Minibinder variants against a Bacillales protein-disulfide isomerase

Target sequence: MSTIKNDHLKFGSADAPLKLEAFINLACPGSARIYHLAKEVLPPYIANGQIEVIVKLYDKPREELLRGALIHWTFDNANPTETLDVIGKLLETQPEWHELSDKELKRLLVDKYNLQEEERLENVDVSLAITAEAIEREVKIVPTLFFNGEKLLGFKYELEPSDLKQAVETTLAKIS

Starting binder sequence: PTLLETIQLRMREFLTYLRREGPPMKYWKRLRLAAMKILHHALEKGEPLPSTAEGFVAVLKAKEKADRLAAEA

Backbone model:
């Protein structure tokens, strides 16, 4: 019934019974942490065709997250496989570039990841479309996860691998 | 056009303005943040934006100044 919006960055089986939507920002330490949790927990489910992951880069308007927008707006979203690979590498190395100046960060993106230096105006449109979706769905923080349209709730301080696995298993059990 | 389409247009026009005018990097970042804040608020509340690119830039400069002065207080 519901249609998944802003799904240009996704991986896993299109027929997967669990659609995991992740609103993240690459400059957010919490988004890097959820990436590591997902990498620990999700691979078997993805390999079995049980989960499709949709990544939504949300440019929430906070000073510390503006660095994320500067990165996100340079991506070539016409090449989602390559873009998702770069996203993963940037999340894996976030402490290394978190302290760089904006100039040093831009050089890294160009030299190491072959991104263009200038932002792409079409990515601004995408950013604002994701922002509109985030507002509509009351996404107030990054990261925020949805499992088949239901926001993942219930952890006050920090999501642990077992919590993520339990949420996956619970959702899959409902589907039969 | 929808509110989202109007907002997308104004942001593209603003970024084009920034590229052309070349303000100092620190001021550029503050103006972009002000733009993102105003556009987020407009989407959230369903409120209209200025009808011209020049009007939008004026609002952004005023927002940046207000935010800067509030932070310095």
């Amino acid at each position: 019934m519901s249609t998944i919006k802003n799904d240009h960055l996704k991986f896993g089986s299109a027929d997967a019974p669990l659609k995991l939507e992740a609103f993240i920002n690459l400059a957010c330490p919490g988004s890097a942490r959820i990436y590591h949790l997902a990498k620990e927990v999700l691979p078997p489910y993805i390999a079995n065709g049980q989960i499709e992951v949709i990544v939504k880069l949300y440019d929430k308007p906070r000073e510390e997250l503006l660095r994320g927008a500067l990165i996100h707006w340079t991506f070539d979203n016409a090449n989602p496989t390559e873009t998702l690979d770069v996203i993963g590498k940037l999340l894996e190395t976030q402490p290394e570039w978190h302290e760089l100046s904006d100039k040093e960060l831009k050089r890294l993106l160009v030299d190491k990841y072959n991104l263009q230096e200038e932002e792409r105006l079409e990515n601004v449109d995408v950013s604002l479309a994701i922002t509109a979706e985030a507002i509509e769905r009351e996404v107030k923080i990054v990261p925020t996860l949805f499992f088949n349209g239901e926001k993942l709730l219930g952890f006050k301080y920090e999501l642990e691998p077992s919590d993520l696995k339990q949420a996956v298993e619970t959702t899959l059990a409902k589907i039969s | 056009p929808t509110l989202l389409e109007t907002i997308q247009l104004r942001m593209r026009e603003f970024l084009t303005y920034l590229r052309r005018e070349g303000p100092p990097m620190k001021y550029w970042k503050r103006l972009r943040l002000a733009a993102m804040k105003i556009l987020h608020h407009a989407l959230e509340k369903g409120e209209p934006l200025p009808s011209t690119a020049e009007g939008f830039v004026a609002v952004l400069k005023a927002k940046e100044k207000a935010d800067r002065l509030a932070a310095e207080a």

All structures and outcomes described here are computed predictions, and none has been checked by experiment.

1. L15->F makes a poorer predicted binder than the starting design, which serves as the template until a variant improves on it. In the binder's first helix, L15 lies against target W73, L121 and V124. Phenylalanine reaches the same hydrophobic residues, so the contacts alone do not explain the drop, though its larger, rigid ring may fit less comfortably.

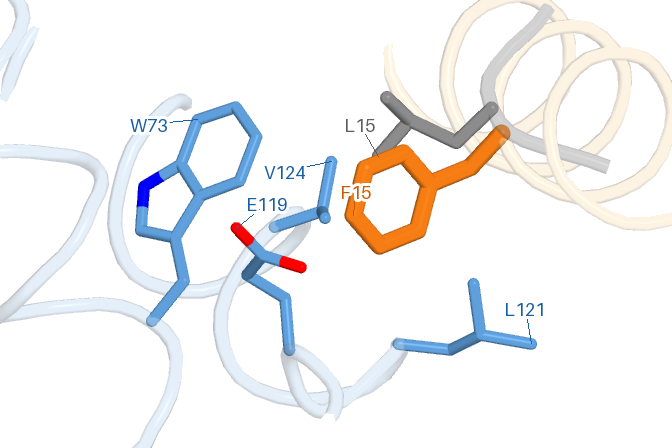
L15->F beside target W73, E119, L121 and V124, with the old side chain in gray, the new one in orange and target residues in blue. Each close-up shows one of several predicted models, with close polar atoms joined by dashes; the text goes by what most predictions agree on, which may be fewer bonds.

2. L4->E is predicted to bind far more weakly, and the template stays. Near the start of the first helix, L4 rests on target L128, A129 and A132, which glutamate only grazes. Binder R12 also loses close contact with target L121 and D125, and binder R19 loses its salt bridge to target E118. In this template, a charge facing that nonpolar patch seems to loosen the helix along its length.

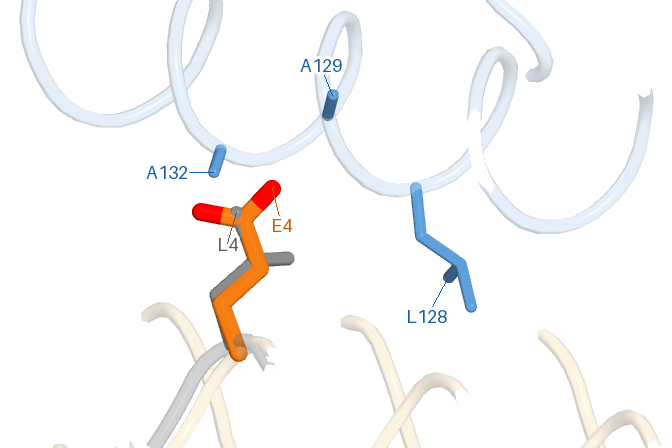
L4->E with target L128, A129 and A132.

3. With L15->K, the modelled interaction gets much weaker, so leucine remains. Lysine keeps the contact with target L121 and forms a salt bridge to target E119, but gives up target W73 and V124. Elsewhere, binder R12 sits less closely against target D125, and binder L33 takes over from K29 against target L66. The new charge pair apparently cannot make up for putting a charged group at a hydrophobic site.

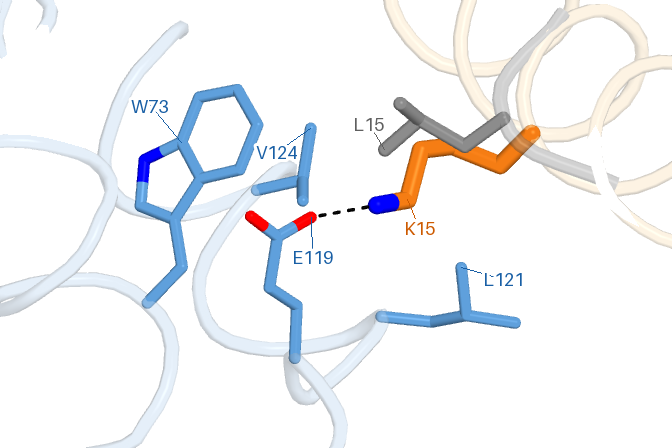
L15->K with target W73, E119, L121 and V124.

4. H40->D is computed to be strongly unfavorable and is not kept. From the binder's second helix, H40 hydrogen-bonds to target Y58 and nestles against target P61, T131 and I135. Of these partners, the shorter aspartate retains only P61. The likely cost is losing both the hydrogen bond and the ring's fit while bringing a negative charge to a largely nonpolar surface.

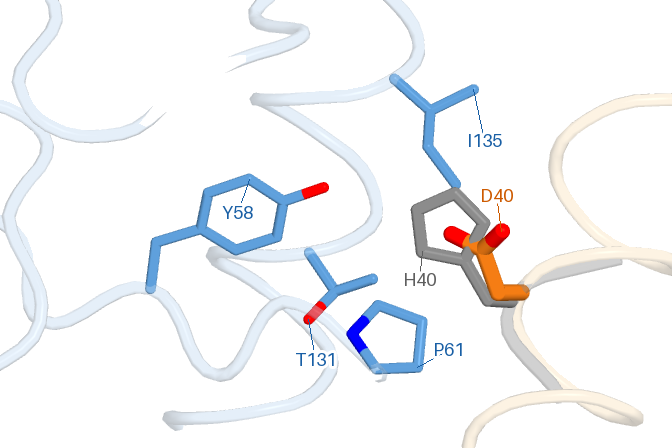
H40->D with target Y58, P61, T131 and I135.

5. W28->R is predicted to bind more tightly, and this design becomes the template. Neither side chain at this second-helix position makes a lasting contact with the target. Further along the helix, binder M36 gains a contact with target W73, and binder K37 with target P61. The benefit may therefore be indirect, arising from how the helix settles.

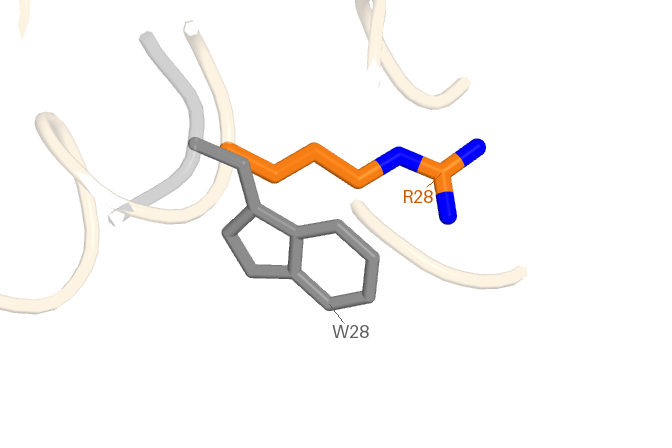
W28->R, with no target residue near enough to be drawn.

6. I7->Y + L15->N + R19->L + R32->L gives a far poorer predicted binder, and none of the replacements is carried forward. Y7 only brushes target L128, which I7 contacts, and the polar N15 has little of leucine's hold on target L121 and V124. L19 forfeits the salt bridge to target E118 and the hydrogen bond to the backbone of target E119. In the second helix, position 32 trades a salt bridge with target E119 for nonpolar contact with target L66 and W73. The first-helix losses plausibly dominate, but no single replacement can be blamed.

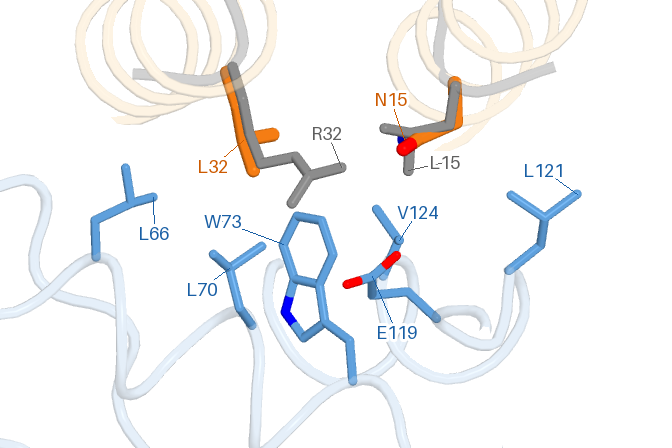
L15->N + R32->L with target L66, L70, W73, E119, L121 and V124.

7. L15->V is predicted to bind about as well as the template, which is retained. In this template L15 touches target L121 and V124, while the smaller valine reaches only L121. Binder R12 shifts from target L121 to V124, and binder M36 leaves target W73. Set beside phenylalanine and lysine, valine suggests that a nonpolar, nonaromatic side chain matters more here than exact reach.

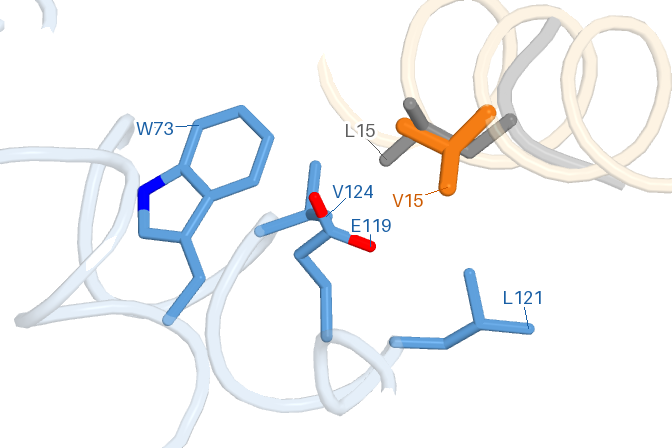
L15->V with target W73, E119, L121 and V124.

8. L39->W is predicted to bind much worse and is set aside. At this second-helix position, leucine and tryptophan both lean on target L128. Target W73 gains contact with binder L15 and loses it with binder M36. These small changes do not account for so large a drop; the bulky indole may crowd its surroundings.

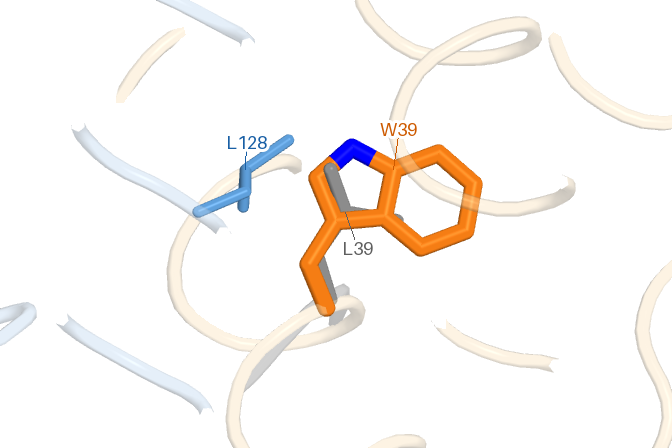
L39->W with target L128.

9. With L60->V, the modelled interaction gets stronger, and the replacement joins W28->R in the template. Position 60 is in the binder's third helix, where neither residue has a persistent target contact. Binder K29 does settle more closely against target D102, its salt-bridge partner. The smaller side chain might adjust how the binder's helices sit together, but the contacts leave the cause open.

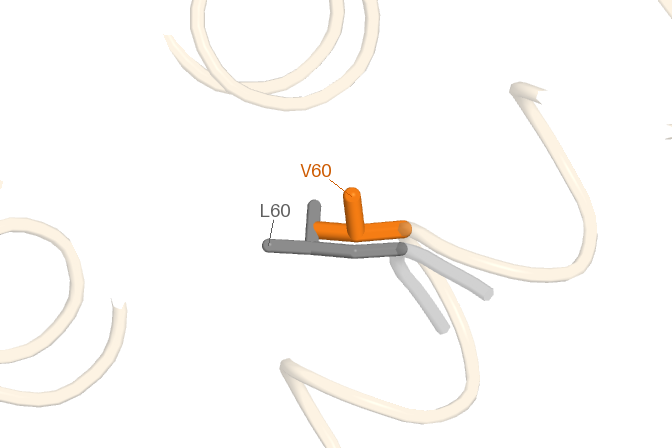
L60->V, with no target residue near enough to be drawn.

10. K29->A + M36->K + L39->R + E44->D is computed to be highly unfavorable, leaving the template unchanged. All the replacements lie in the second helix. A29 loses the salt bridge to target D102, K36 loses methionine's contacts with target D59, L66 and W73, and D44 no longer reaches target I135. R39 leaves target L128 and only skims target P61, and the binder shifts on the target. New charges at formerly hydrophobic positions are a plausible cause, though their share cannot be separated.

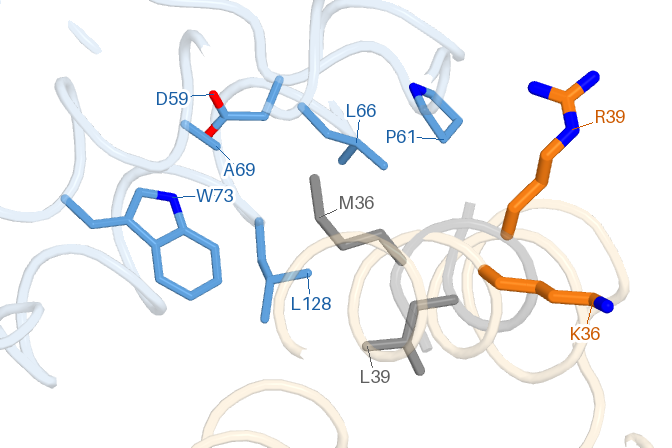
M36->K + L39->R with target D59, P61, L66, A69, W73 and L128.

11. M11->Y + R12->H + H40->F + L43->M is predicted to bind more weakly and is not adopted. Y11 adds target W73 to its contacts with target V124 and L128, and M43 adds target L128. However, H12 offers target D125 a hydrogen bond in place of a salt bridge. F40 still lies against target P61, T131 and I135 but cannot hydrogen-bond to target Y58. Binder L4, L15 and R19 also shed contacts. The added nonpolar contact may not repay the lost polar pairing, although no replacement is isolated here.

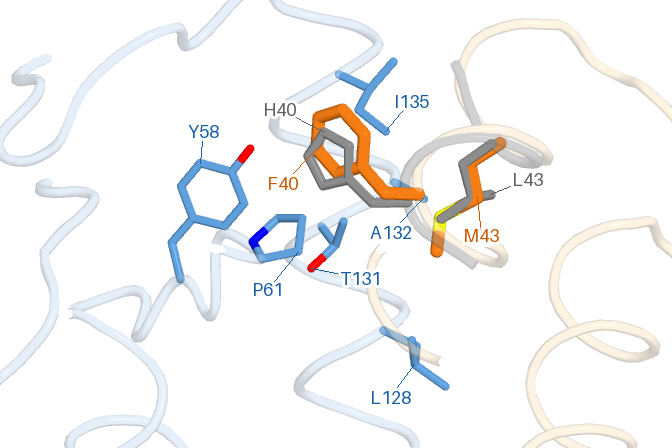
H40->F + L43->M with target Y58, P61, L128, T131, A132 and I135.

12. L15->I leaves the modelled interaction essentially unchanged, and the template keeps leucine. Isoleucine holds on to target L121 and exchanges target V124 for W73. As with valine, this patch appears to accept aliphatic side chains of differing shape.

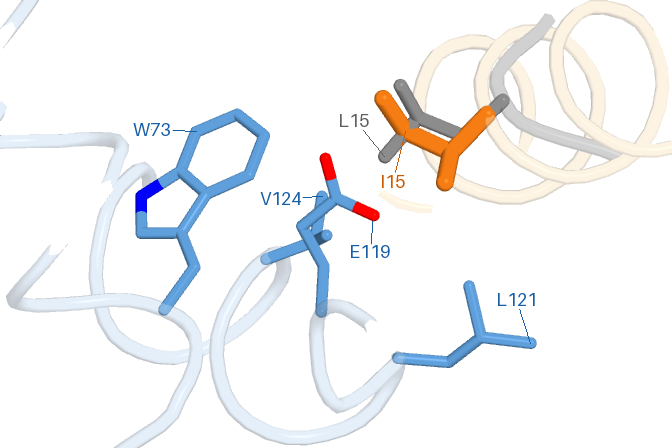
L15->I with target W73, E119, L121 and V124.

13. I7->A + Q8->K + E21->K + R32->I is a better predicted binder, and the whole set enters the template. A7 scarcely reaches target L128. K8 stays against target D125 and L128 but lacks glutamine's hydrogen bond to the D125 backbone. Position 21 remains without a stable contact, and I32 meets target W73 as arginine does. Binder R28 gains a salt bridge to target E119, while binder M36 leaves target L66 and binder L43 leaves target T131 and A132. A more positive first helix may suit the acidic target E118, E119 and D125, but the credit belongs to the set as a whole.

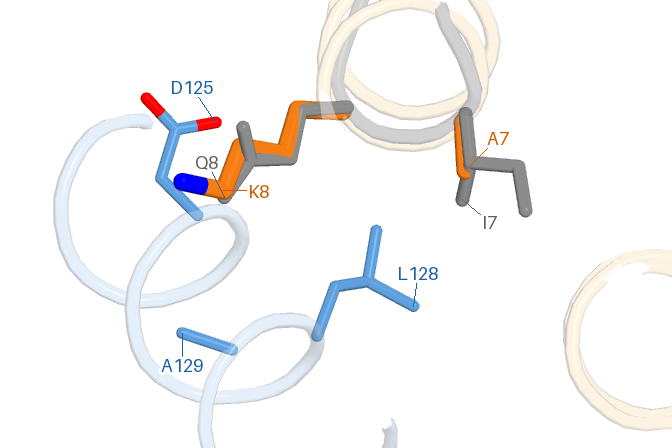
Q8->K + I7->A with target D125, L128 and A129.

14. L4->E + L9->K + S51->E + R68->E is computed to be roughly neutral, so the template stands. E4 keeps target A132 but loses target L128 and A129, and binder K8 picks up the A129 contact. Binder positions 9 (first helix), 51 (a loop) and 68 (third helix) have no lasting target contact before or after. The contrast with design 2 suggests that the cost of E4 depends on context: K8, a helical turn away, may compensate, as may the other replacements.

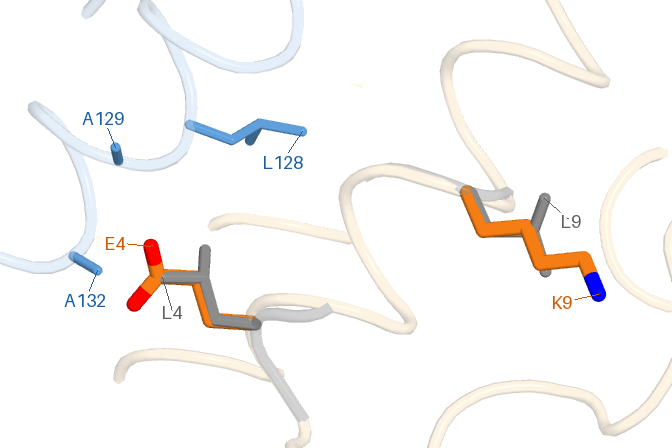
L4->E + L9->K with target L128, A129 and A132.

15. L15->M + R19->K + R28->Y + M36->E is predicted to bind about as tightly as the template and is not carried forward. M15 retains target W73 and L121 but not E119 or V124. K19 keeps the salt bridge to target E118 while losing target E119, to which Y28 offers a hydrogen bond instead of a salt bridge. E36 still lies along target P61 and W73, with its charge near the like charge of target D59. Binder I32 gains target L66, but the contacts do not fully explain why these apparent costs are tolerated.

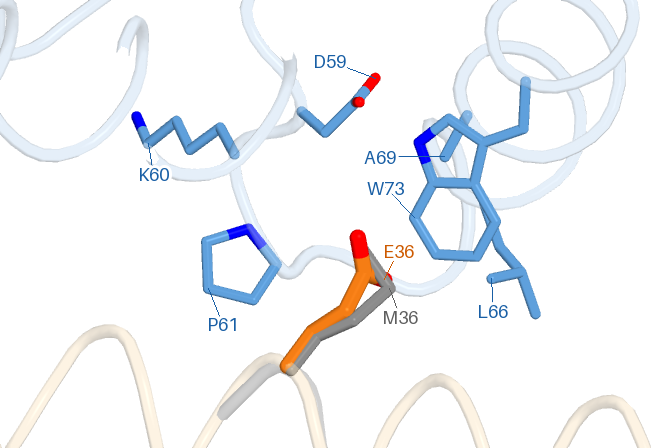
M36->E with target D59, K60, P61, L66, A69 and W73.

16. With P1->M + L4->E + G55->D + A58->E, the modelled interaction stays about the same, as does the template. The binder's first residue and its third-helix positions 55 and 58 make no consistent target contact in either form. Of leucine's partners, E4 again keeps only target A132, and binder K8 again reaches target A129. The same result with different accompanying replacements suggests that the template itself cushions the loss of L4.

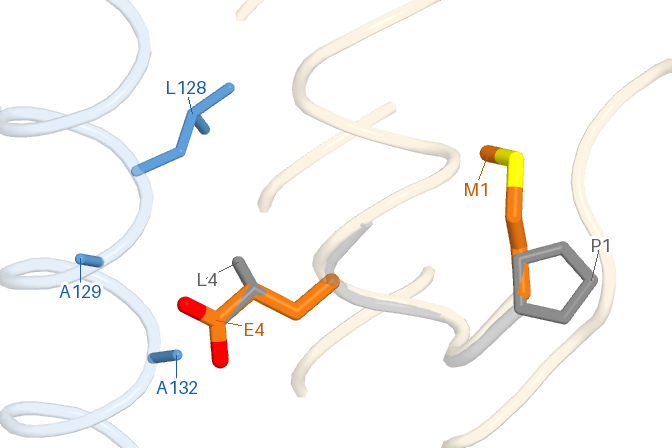
L4->E + P1->M with target L128, A129 and A132.

The best overall is design 13, which differs from the start by I7->A + Q8->K + E21->K + W28->R + R32->I + L60->V. It is predicted to bind far better than the starting design, and its interface is modelled with confidence.

Final binder sequence: PTLLETAKLRMREFLTYLRRKGPPMKYRKRLILAAMKILHHALEKGEPLPSTAEGFVAVVKAKEKADRLAAEA

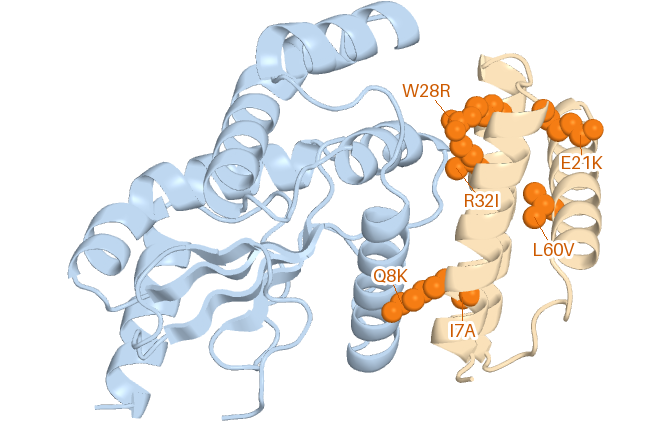
The whole final complex, with the target in pale blue, the binder in pale orange and the side chains that differ from the start as orange spheres.

The predictions favor a binder whose first two helices cover the target's hydrophobic surface, with positive side chains facing the acidic residues around it. Binder L4, M11, L15, I32 and L39 cover target W73, L121, V124, L128 and A132, while binder L33, M36 and K37 gather around target P61. At binder position 40 they favor histidine, which combines a hydrogen bond to target Y58 with a ring against target P61, T131 and I135. The favored charge pairs are binder R12 with target D125, R19 with target E118 and E119, R28 with target E119, and K29 with target D102, although no design isolates the worth of any one bridge.

Binder position 15 does best with an aliphatic side chain: leucine, isoleucine and valine fare alike, and methionine is tolerated in combination. The predictions argue against phenylalanine or lysine there, tryptophan at 39 and aspartate at 40, and against stripping several contacts from one helix at once. Leucine is the safer choice at binder position 4, since glutamate is tolerated only in combinations built on the template that carries K8.